A lone cysteine sits at the end of a helix in the binding site of this target, a bacterial helix-turn-helix domain-containing protein.

Target sequence: MAKQPIYLTKEEREFVENYAKNGSHNAHLITRAKILLTLDRTGKKDHMRISRTAERHDVSRNTVYNIIDDFHNSKDITEFLTRKKRETPPVPAKIDGEVEAHIIALACSEVPEGYSRWTVRLIAEKAVELKIIDSISYVSVHHILKKHNLSLI

Starting minibinder, 65 residues: SRLREMEEEMRDLAARHARRFEHIVRIIEAAGVPLSEAQRRKLARELQENLDEQLRAVEADFAND

In silico complex, binder last:
């Protein structure tokens, strides 16, 4: 559980490189793409520290940390680069804030009898069993916990 | 200096950790979900373990330079 390094696939890196070259994109997104390329460790002996990455790109260190978190929380590179910010939804999503809160609280509760630890599959099963939500995928549970830097084995 | 740079990075990580804990607690409290003292301690422990791992990685990075 070291610092979460970034390794781009060849396809991902080519996509991001091409994105960064296209001057029609928002300057903010171009900078975001360039920071990701700087953080990519693939094929490199050394990596650039966070503070030096921030200095090189003239952003705060907090911005670099946010980019790292966003990359690991995105389902793919396209989502990372084009990130759409939603306005407040007029109708609650299936996994709303109350469900999210219950999932986190459940993950912090005692492990059920017969199990040694929580897993995302077990949390998803228990969330339905306890009627927190009608159904939920273990992928969604994983996303919720990862968003908040909560580790499970 | 390298030492000062390392200390700044570690301080930034610790500040992010503290903000994350408070944010999670606020989400749960705002939703009206009960959170026992034992659950609060487990949440704090999980986040602290994550921070400690990140701090060790920072120290290792600077030690290798």
């Amino acid at each position: 559980m070291a610092k979460q390094p970034i390794y781009l696939t060849k396809e991902e890196r080519e996509f991001v490189e091409n994105y960064a070259k296209n001057g029609s994109h928002n300057a903010h997104l171009i900078t975001r793409a360039k920071i990701l390329l700087t953080l990519d460790r693939t094929g490199k002996k050394d990596h650039m520290r966070i503070s030096r990455t921030a200095e090189r790109h003239d952003v705060s260190r907090n911005t670099v940390y946010n980019i790292i978190d966003d990359f690991h929380n995105s389902k793919d590179i396209t989502e990372f680069l084009t990130r759409k910010k939603r306005e407040t939804p007029p109708v609650p999503a299936k996994i709303d804030g109350e469900v999210e809160a219950h999932i986190i609280a459940l993950a912090c509760s005692e492990v059920p009898e017969g199990y040694s630890r929580w897993t995302v599959r077990l949390i998803a099963e228990k969330a339905v069993e306890l009627k927190i939500i009608d159904s939920i995928s273990y992928v969604s549970v994983h996303h919720i916990l990862k968003k908040h830097n909560l580790s499970l084995i | 200096s390298r030492l000062r740079e390392m200390e700044e990075e570690m301080r930034d990580l610790a500040a992010r950790h503290a903000r994350r804990f408070e944010h999670i607690v606020r989400i749960i409290e705002a939703a009206g979900v009960p959170l026992s003292e034992a659950q609060r301690r487990k949440l704090a422990r999980e986040l602290q373990e994550n921070l400690d791992e990140q701090l060790r990685a920072v120290e290792a990075d600077f030690a290798n330079d």

Every structure and every effect on binding described here was computed, not measured.

The binder began as two helices joined by a loop. Helix 1 ran from a polar patch around target Arg61 and Tyr65 to a nonpolar one around target Ile104. Helix 2 passed over the target's Cys108 and Leu150 and ended near its Arg49. Each mutant carried one substitution in the template, meaning the best design so far.

## Mutant 1: Ile24His

With the starting template as the baseline, Ile24His lowered predicted affinity for the target. Ile24, in helix 1, had rested against target Ile104 and His148. The mutant could not be placed reliably, so its contacts are unknown, but a polar ring plausibly suited this patch less well. Isoleucine stayed.

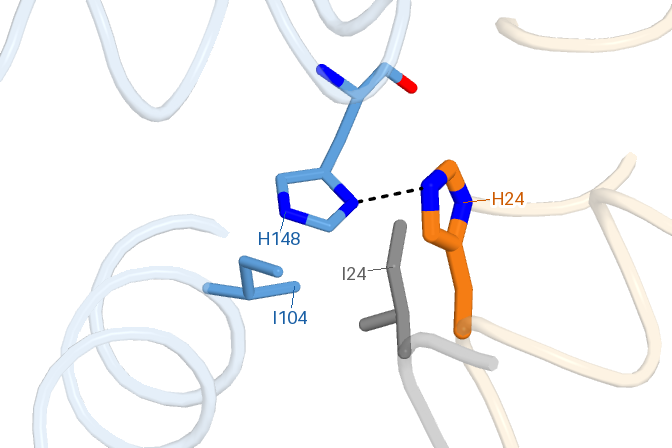
Ile24His with target Ile104 and His148; close-ups show the old side chain in gray, the new in orange and target residues in blue. Dashes in these pictures mark polar contacts in a single prediction; only those that persist from model to model count as bonds in the text.

## Mutant 2: Phe62Trp

In the Phe62Trp variant, the modelled interaction with the target was preserved. Either ring, near the end of helix 2, lay against target Arg49, so the larger one apparently added little. The template was unchanged.

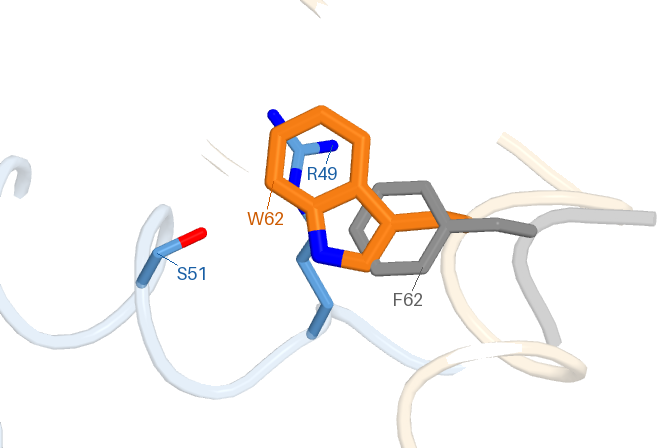
Phe62Trp beside target Arg49 and Ser51.

## Mutant 3: Glu46Met

The Glu46Met mutant looked like a large improvement in predicted binding. Glu46, in helix 2, had only grazed target Leu150 and Ser151. Methionine nestled among target Ala107, Cys108, Leu150, Ser151, Leu152 and Ile153, and its backbone hydrogen-bonded to that of Ser151.

Burying a carboxylate is costly, so a flexible, uncharged chain probably suited this largely nonpolar pocket much better. Nearby, binder His17, Ile24 and Lys42 gained contacts with target Asn149, Leu150 and Ile153, respectively. Helix 1 gave up some packing against target Tyr65 and a salt bridge to target Asp69. This mutant became the template.

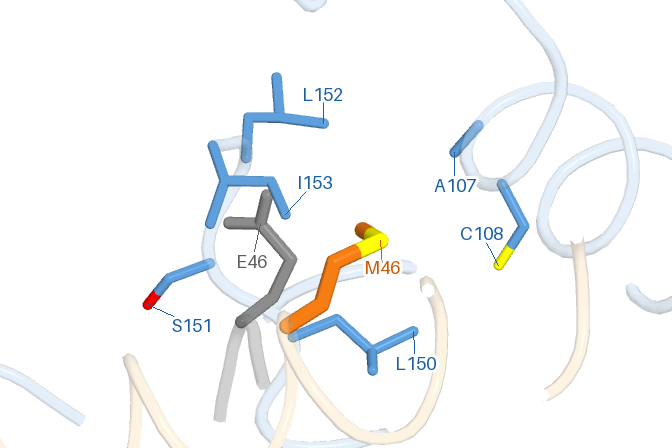
Glu46Met among target Ala107, Cys108 and Leu150 through Ile153.

## Mutant 4: Glu5Gln

The interaction made by the Glu5Gln variant kept the predicted strength of the new template. Glu5, early in helix 1, had formed a salt bridge with target Arg49, whereas glutamine found no lasting partner. The bridge seemed dispensable, but with nothing gained, Glu5 remained.

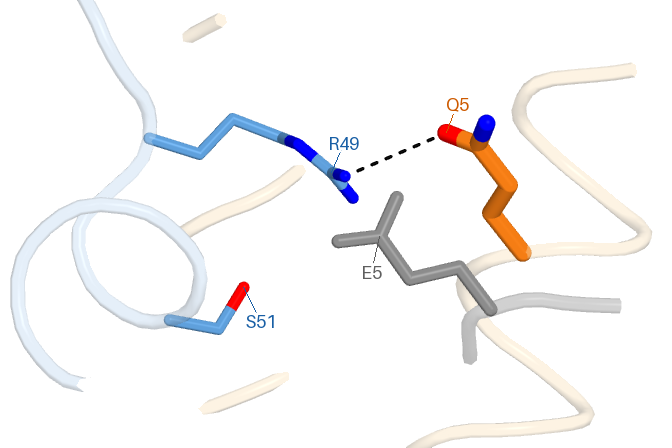
Glu5Gln near target Arg49 and Ser51.

## Mutant 5: Asp61His

The outcome of Asp61His was no real change in computed binding. Asp61, late in helix 2, had only brushed target His47 and Arg49, and histidine made no persistent contact. There was apparently little to lose, and the template stood.

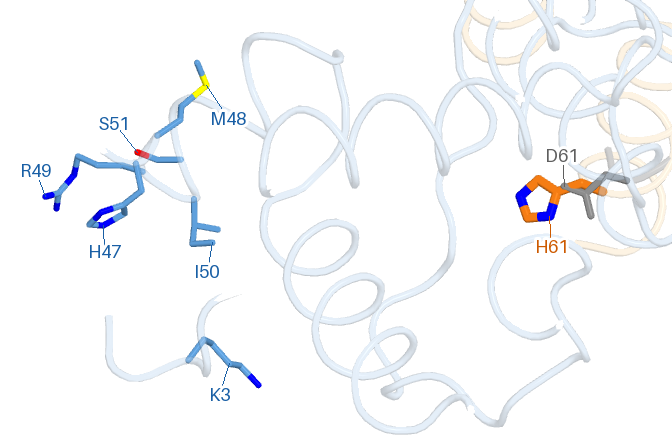
Asp61His with target Lys3 and His47 through Ser51.

## Mutant 6: Asp52Arg

With Asp52Arg, the binder was predicted to hold the target about as tightly. Neither side chain at this helix 2 position engaged the target steadily, which probably explains why even a charge reversal was tolerated. It was not carried forward.

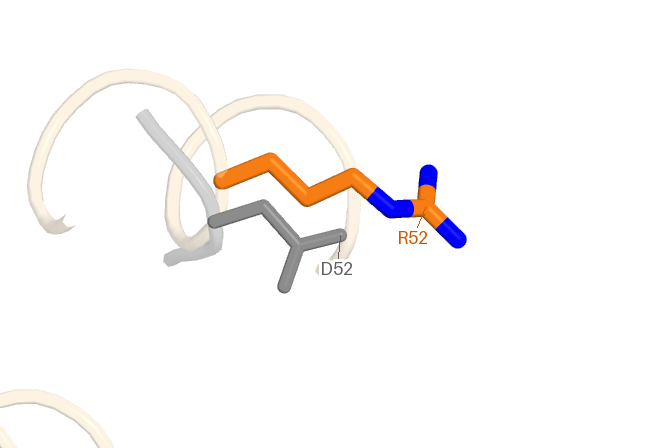
Asp52Arg, with no target residue close enough to draw.

## Mutant 7: Glu5Asn

Relative to the template, Glu5Asn kept predicted affinity at baseline. Like glutamine before it, the shorter amide gave up the salt bridge to target Arg49 without replacing it, again suggesting that this pair contributed little. Glu5 was retained.

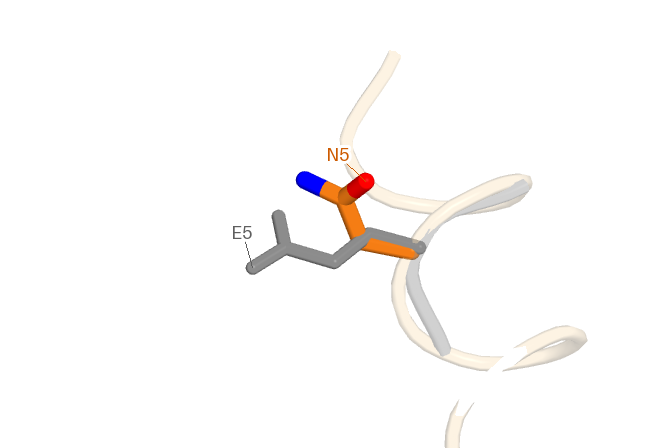
Glu5Asn, with the old binder overlaid on the new pose and no target residue in drawing range.

## Mutant 8: Asp12Gln

In the Asp12Gln variant, the computed interaction was maintained. Asp12, in helix 1, had paired with target Arg61, while glutamine held no stable contact. Surface salt bridges compete with water and often yield little net energy, which may have applied here. Aspartate stayed.

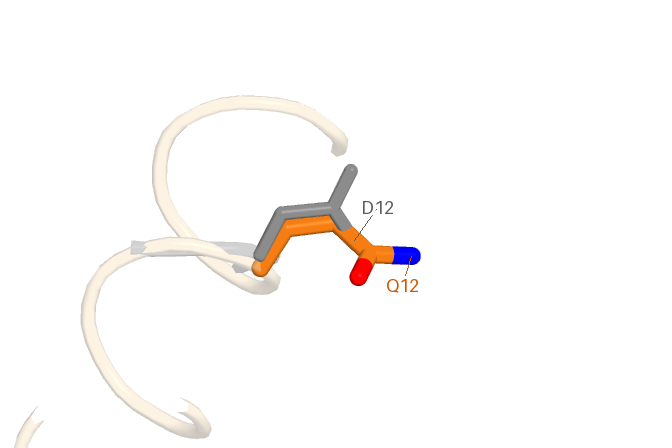
Asp12Gln, with the old binder superimposed on the new pose and no target residue near enough to show.

## Mutant 9: Ala57Asp

Honestly, the Ala57Asp mutant looked like a wash in the predictions. Ala57, in helix 2, had scarcely reached target Lys3. Aspartate formed a salt bridge with it and packed against both it and target Tyr65. However, binder Arg16 came near the like charge of target Arg61, and binder Ala31 left target Glu98, possibly cancelling the benefit. Alanine was kept.

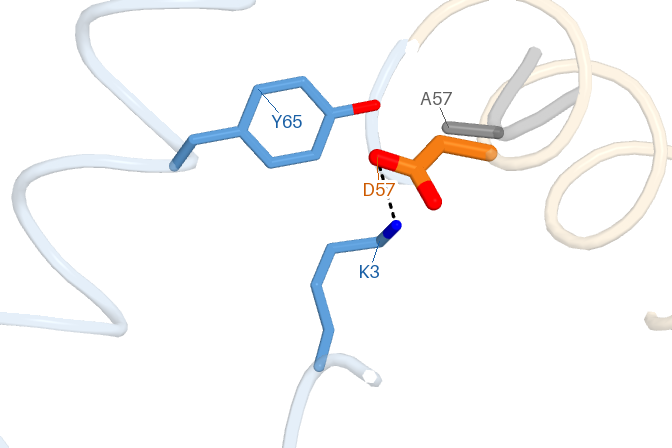
Ala57Asp beside target Lys3 and Tyr65.

## Mutant 10: Ile27Leu

The Ile27Leu variant matched the template in modelled binding strength. Ile27, in helix 1, had skimmed target Ala101 and His148. Leucine also approached target Glu100 and Ile104, but every contact remained glancing, and the substitution was set aside.

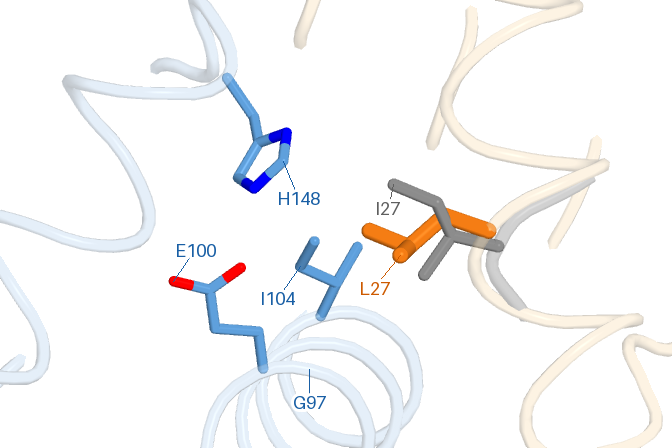
Ile27Leu with target Gly97, Glu100, Ile104 and His148.

## Mutant 11: Ile24Phe

The outcome of Ile24Phe was a large loss of predicted binding. Ile24 had fitted against target Ile104, His148 and Leu150, and phenylalanine lost the Ile104 contact. Binder Ala31 and Leu47 also parted from target Glu98 and Asn149, respectively. Both a polar ring and a nonpolar one had now fared worse here, suggesting that isoleucine's compact, branched shape mattered. It remained in the template.

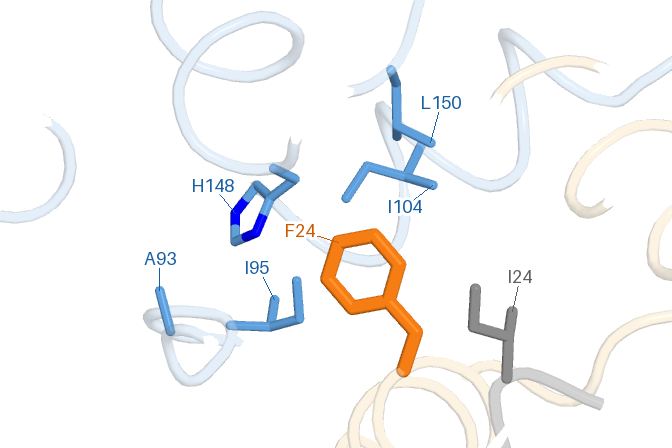
Ile24Phe among target Ala93, Ile95, Ile104, His148 and Leu150.

## Mutant 12: Leu47Val

With Leu47Val, the modelled binder appeared to bind just as tightly. Leu47, in helix 2, had leaned on target Asn149 and Leu150, which the shorter valine hardly reached. Close packing here seemed optional, though leucine was retained.

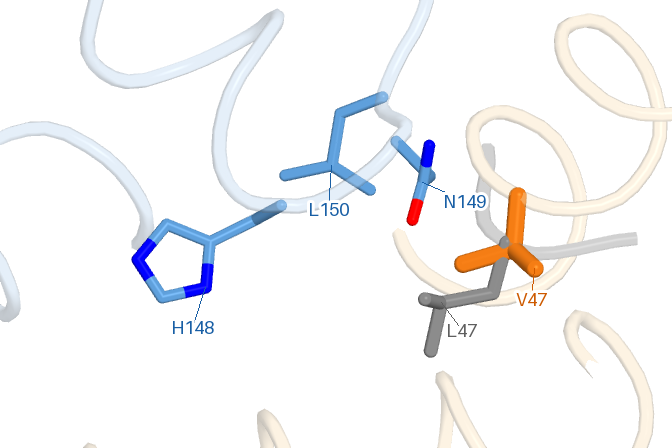
Leu47Val near target His148, Asn149 and Leu150.

## Mutant 13: Ala31Ile

Against the template, Ala31Ile left computed affinity at baseline. Ala31, at the end of helix 1, had touched target Glu98, and isoleucine extended to target Ala101 and His102 as well. Binder Val33 lost those same partners, so the added bulk seemed mainly to redistribute packing. It was not adopted.

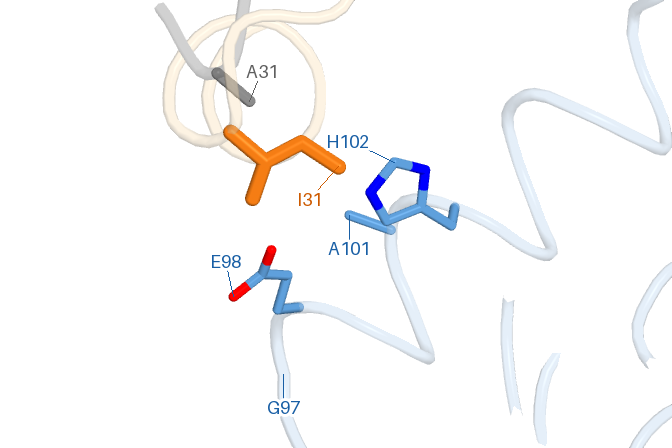
Ala31Ile with target Gly97, Glu98, Ala101 and His102.

## Mutant 14: Lys42Ser

In the Lys42Ser variant, the predicted interaction was preserved. Lys42, in helix 2, had lain along target Cys108 and Ile153 and hydrogen-bonded to the backbone of target Ser109. Serine lost the Ile153 contact but stayed against Cys108, bonding to that residue's backbone instead. One bond may have replaced the other. Lysine stayed.

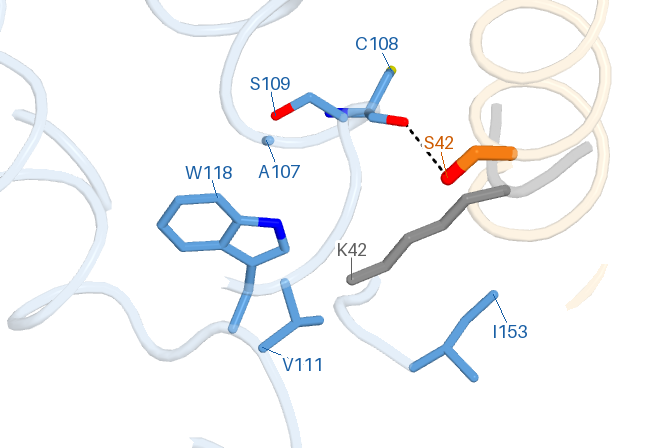
Lys42Ser with target Ala107, Cys108, Ser109, Val111, Trp118 and Ile153.

## Mutant 15: Met46Phe

The Met46Phe mutant looked like a large step backward in predicted binding. Phenylalanine still met target Cys108, Leu150 and Leu152, but lost target Ala107, Ser151 and Ile153, along with the backbone hydrogen bond. Binder His17, Lys42 and Glu49 also lost contacts with the target's C-terminal loop. A rigid ring probably could not follow the pocket's contours as methionine did, and Met46 was kept.

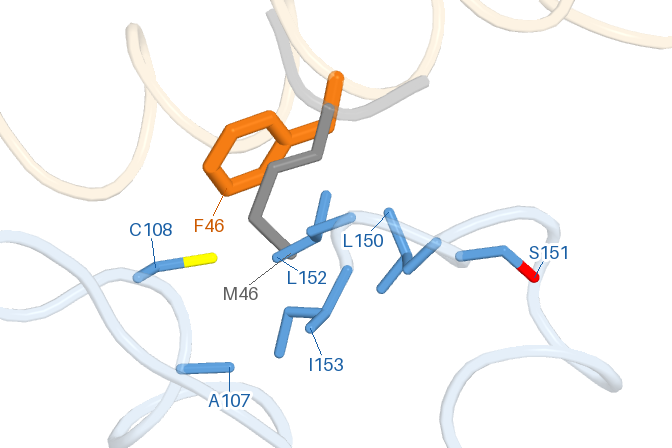
Met46Phe among target Ala107, Cys108 and Leu150 through Ile153.

## Mutant 16: His17Gln

The interaction made by the His17Gln variant gained predicted strength over the template. His17, in helix 1, had simply rested on target Asn149, whereas glutamine hydrogen-bonded to its backbone. A flexible amide may have been better placed to satisfy this exposed stretch of loop backbone.

Binder Glu8 also gained packing with target Arg61, and binder Asp12 gained packing and a hydrogen bond with target Tyr65. Binder Met46 and Leu47 lost touch with target Leu152 and Asn149, respectively. The template now carried both Gln17 and Met46.

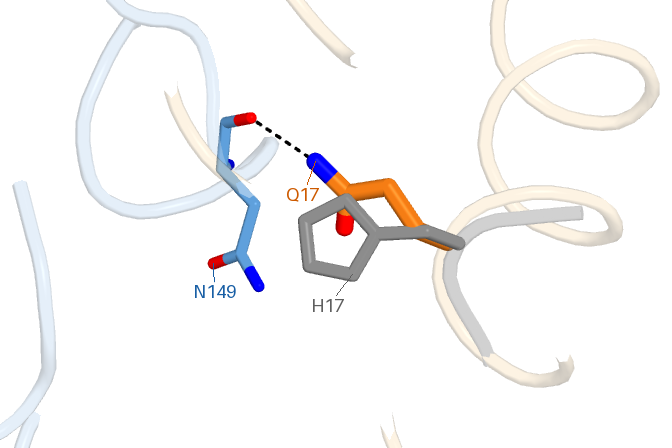
His17Gln beside target Asn149, with the old binder overlaid on the new pose.

## Mutant 17: Ile27Leu

On the updated template, Ile27Leu produced no real change in computed binding. Light contacts with target Ala101 and His148 again spread to target Glu100 and Ile104 without becoming firm, as might happen at an interface's rim. Isoleucine remained.

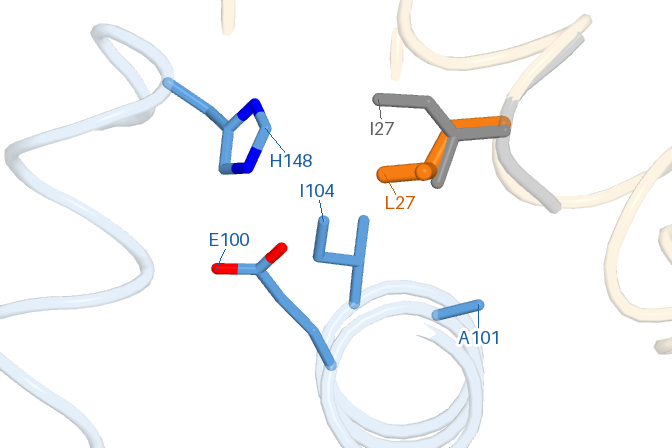
Ile27Leu with target Glu100, Ala101, Ile104 and His148.

## Mutant 18: Glu5Asp

With Glu5Asp, the binder was predicted to bind about as tightly. In this template, Glu5 only skirted target Arg49, Ser51 and Arg52, and the shorter aspartate grazed Arg49 alone. Neither length nor charge seemed to matter much here, and the template stood.

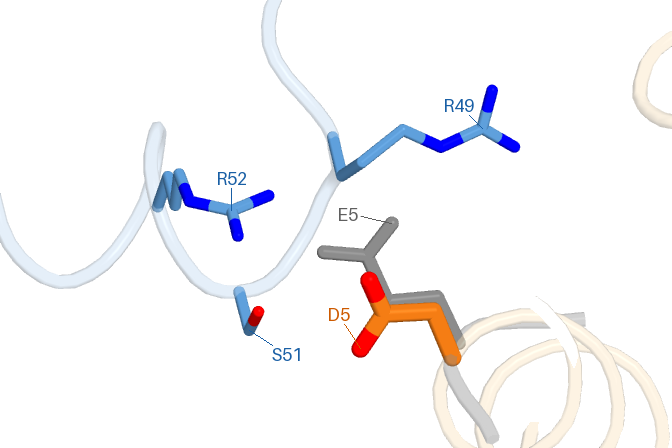
Glu5Asp near target Arg49, Ser51 and Arg52.

## Mutant 19: Leu43Tyr

With the template as the baseline, Leu43Tyr sharply lowered predicted affinity. Leu43, in helix 2, had sat against target Cys108 and Leu150. Tyrosine kept both and added target Ile104, but the hydrogen bonds from binder Gln17 to target Asn149 and from binder Asp12 to target Tyr65 disappeared. The bulky ring may have shifted helix 1 or buried its hydroxyl unfavorably. Leucine was retained.

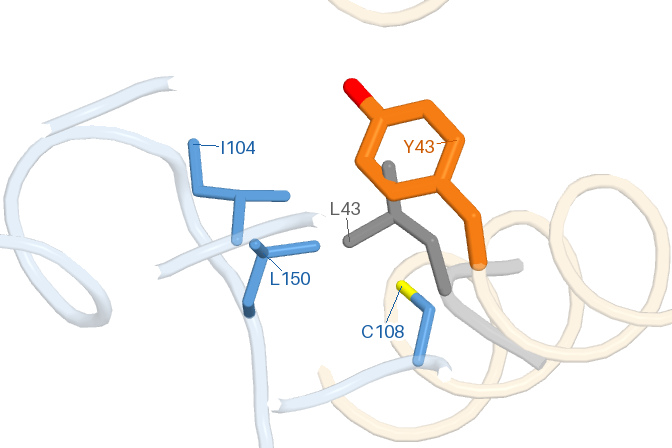
Leu43Tyr beside target Ile104, Cys108 and Leu150.

## The final design and what the predictions favored

The best design combined Glu46Met and His17Gln. It had a confidently modelled interface and far better predicted binding than the start.

Final sequence: SRLREMEEEMRDLAARQARRFEHIVRIIEAAGVPLSEAQRRKLARMLQENLDEQLRAVEADFAND

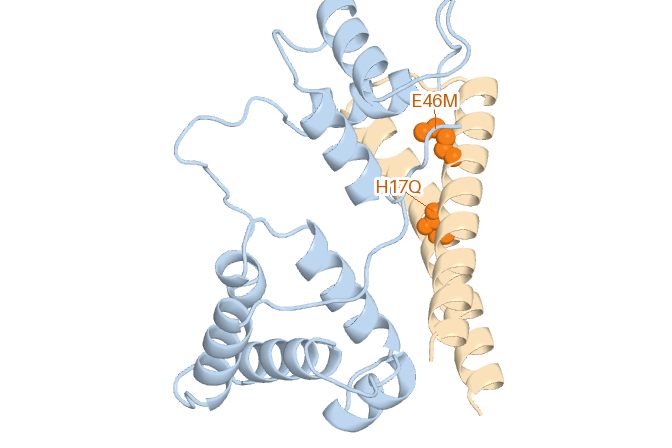
The final complex, with the target pale blue, the binder pale orange, and the binder's Gln17 and Met46 side chains as orange spheres.

Above all, the predictions favored a flexible, nonpolar methionine at binder position 46, between target Cys108 and the C-terminal loop. Beside it they favored branched aliphatic side chains, with Ile24 against target Ile104 and Leu43 against target Cys108 and Leu150. At position 17 they preferred glutamine, whose amide could reach the backbone of target Asn149.

The substitutions tried at binder positions 5, 12, 27, 31, 42, 47, 52, 57, 61 and 62 made little predicted difference, even when they added or removed a salt bridge. The choices to avoid were glutamate at position 46 and the aromatic rings tried at 24, 43 and 46, where fit appeared to matter more than size.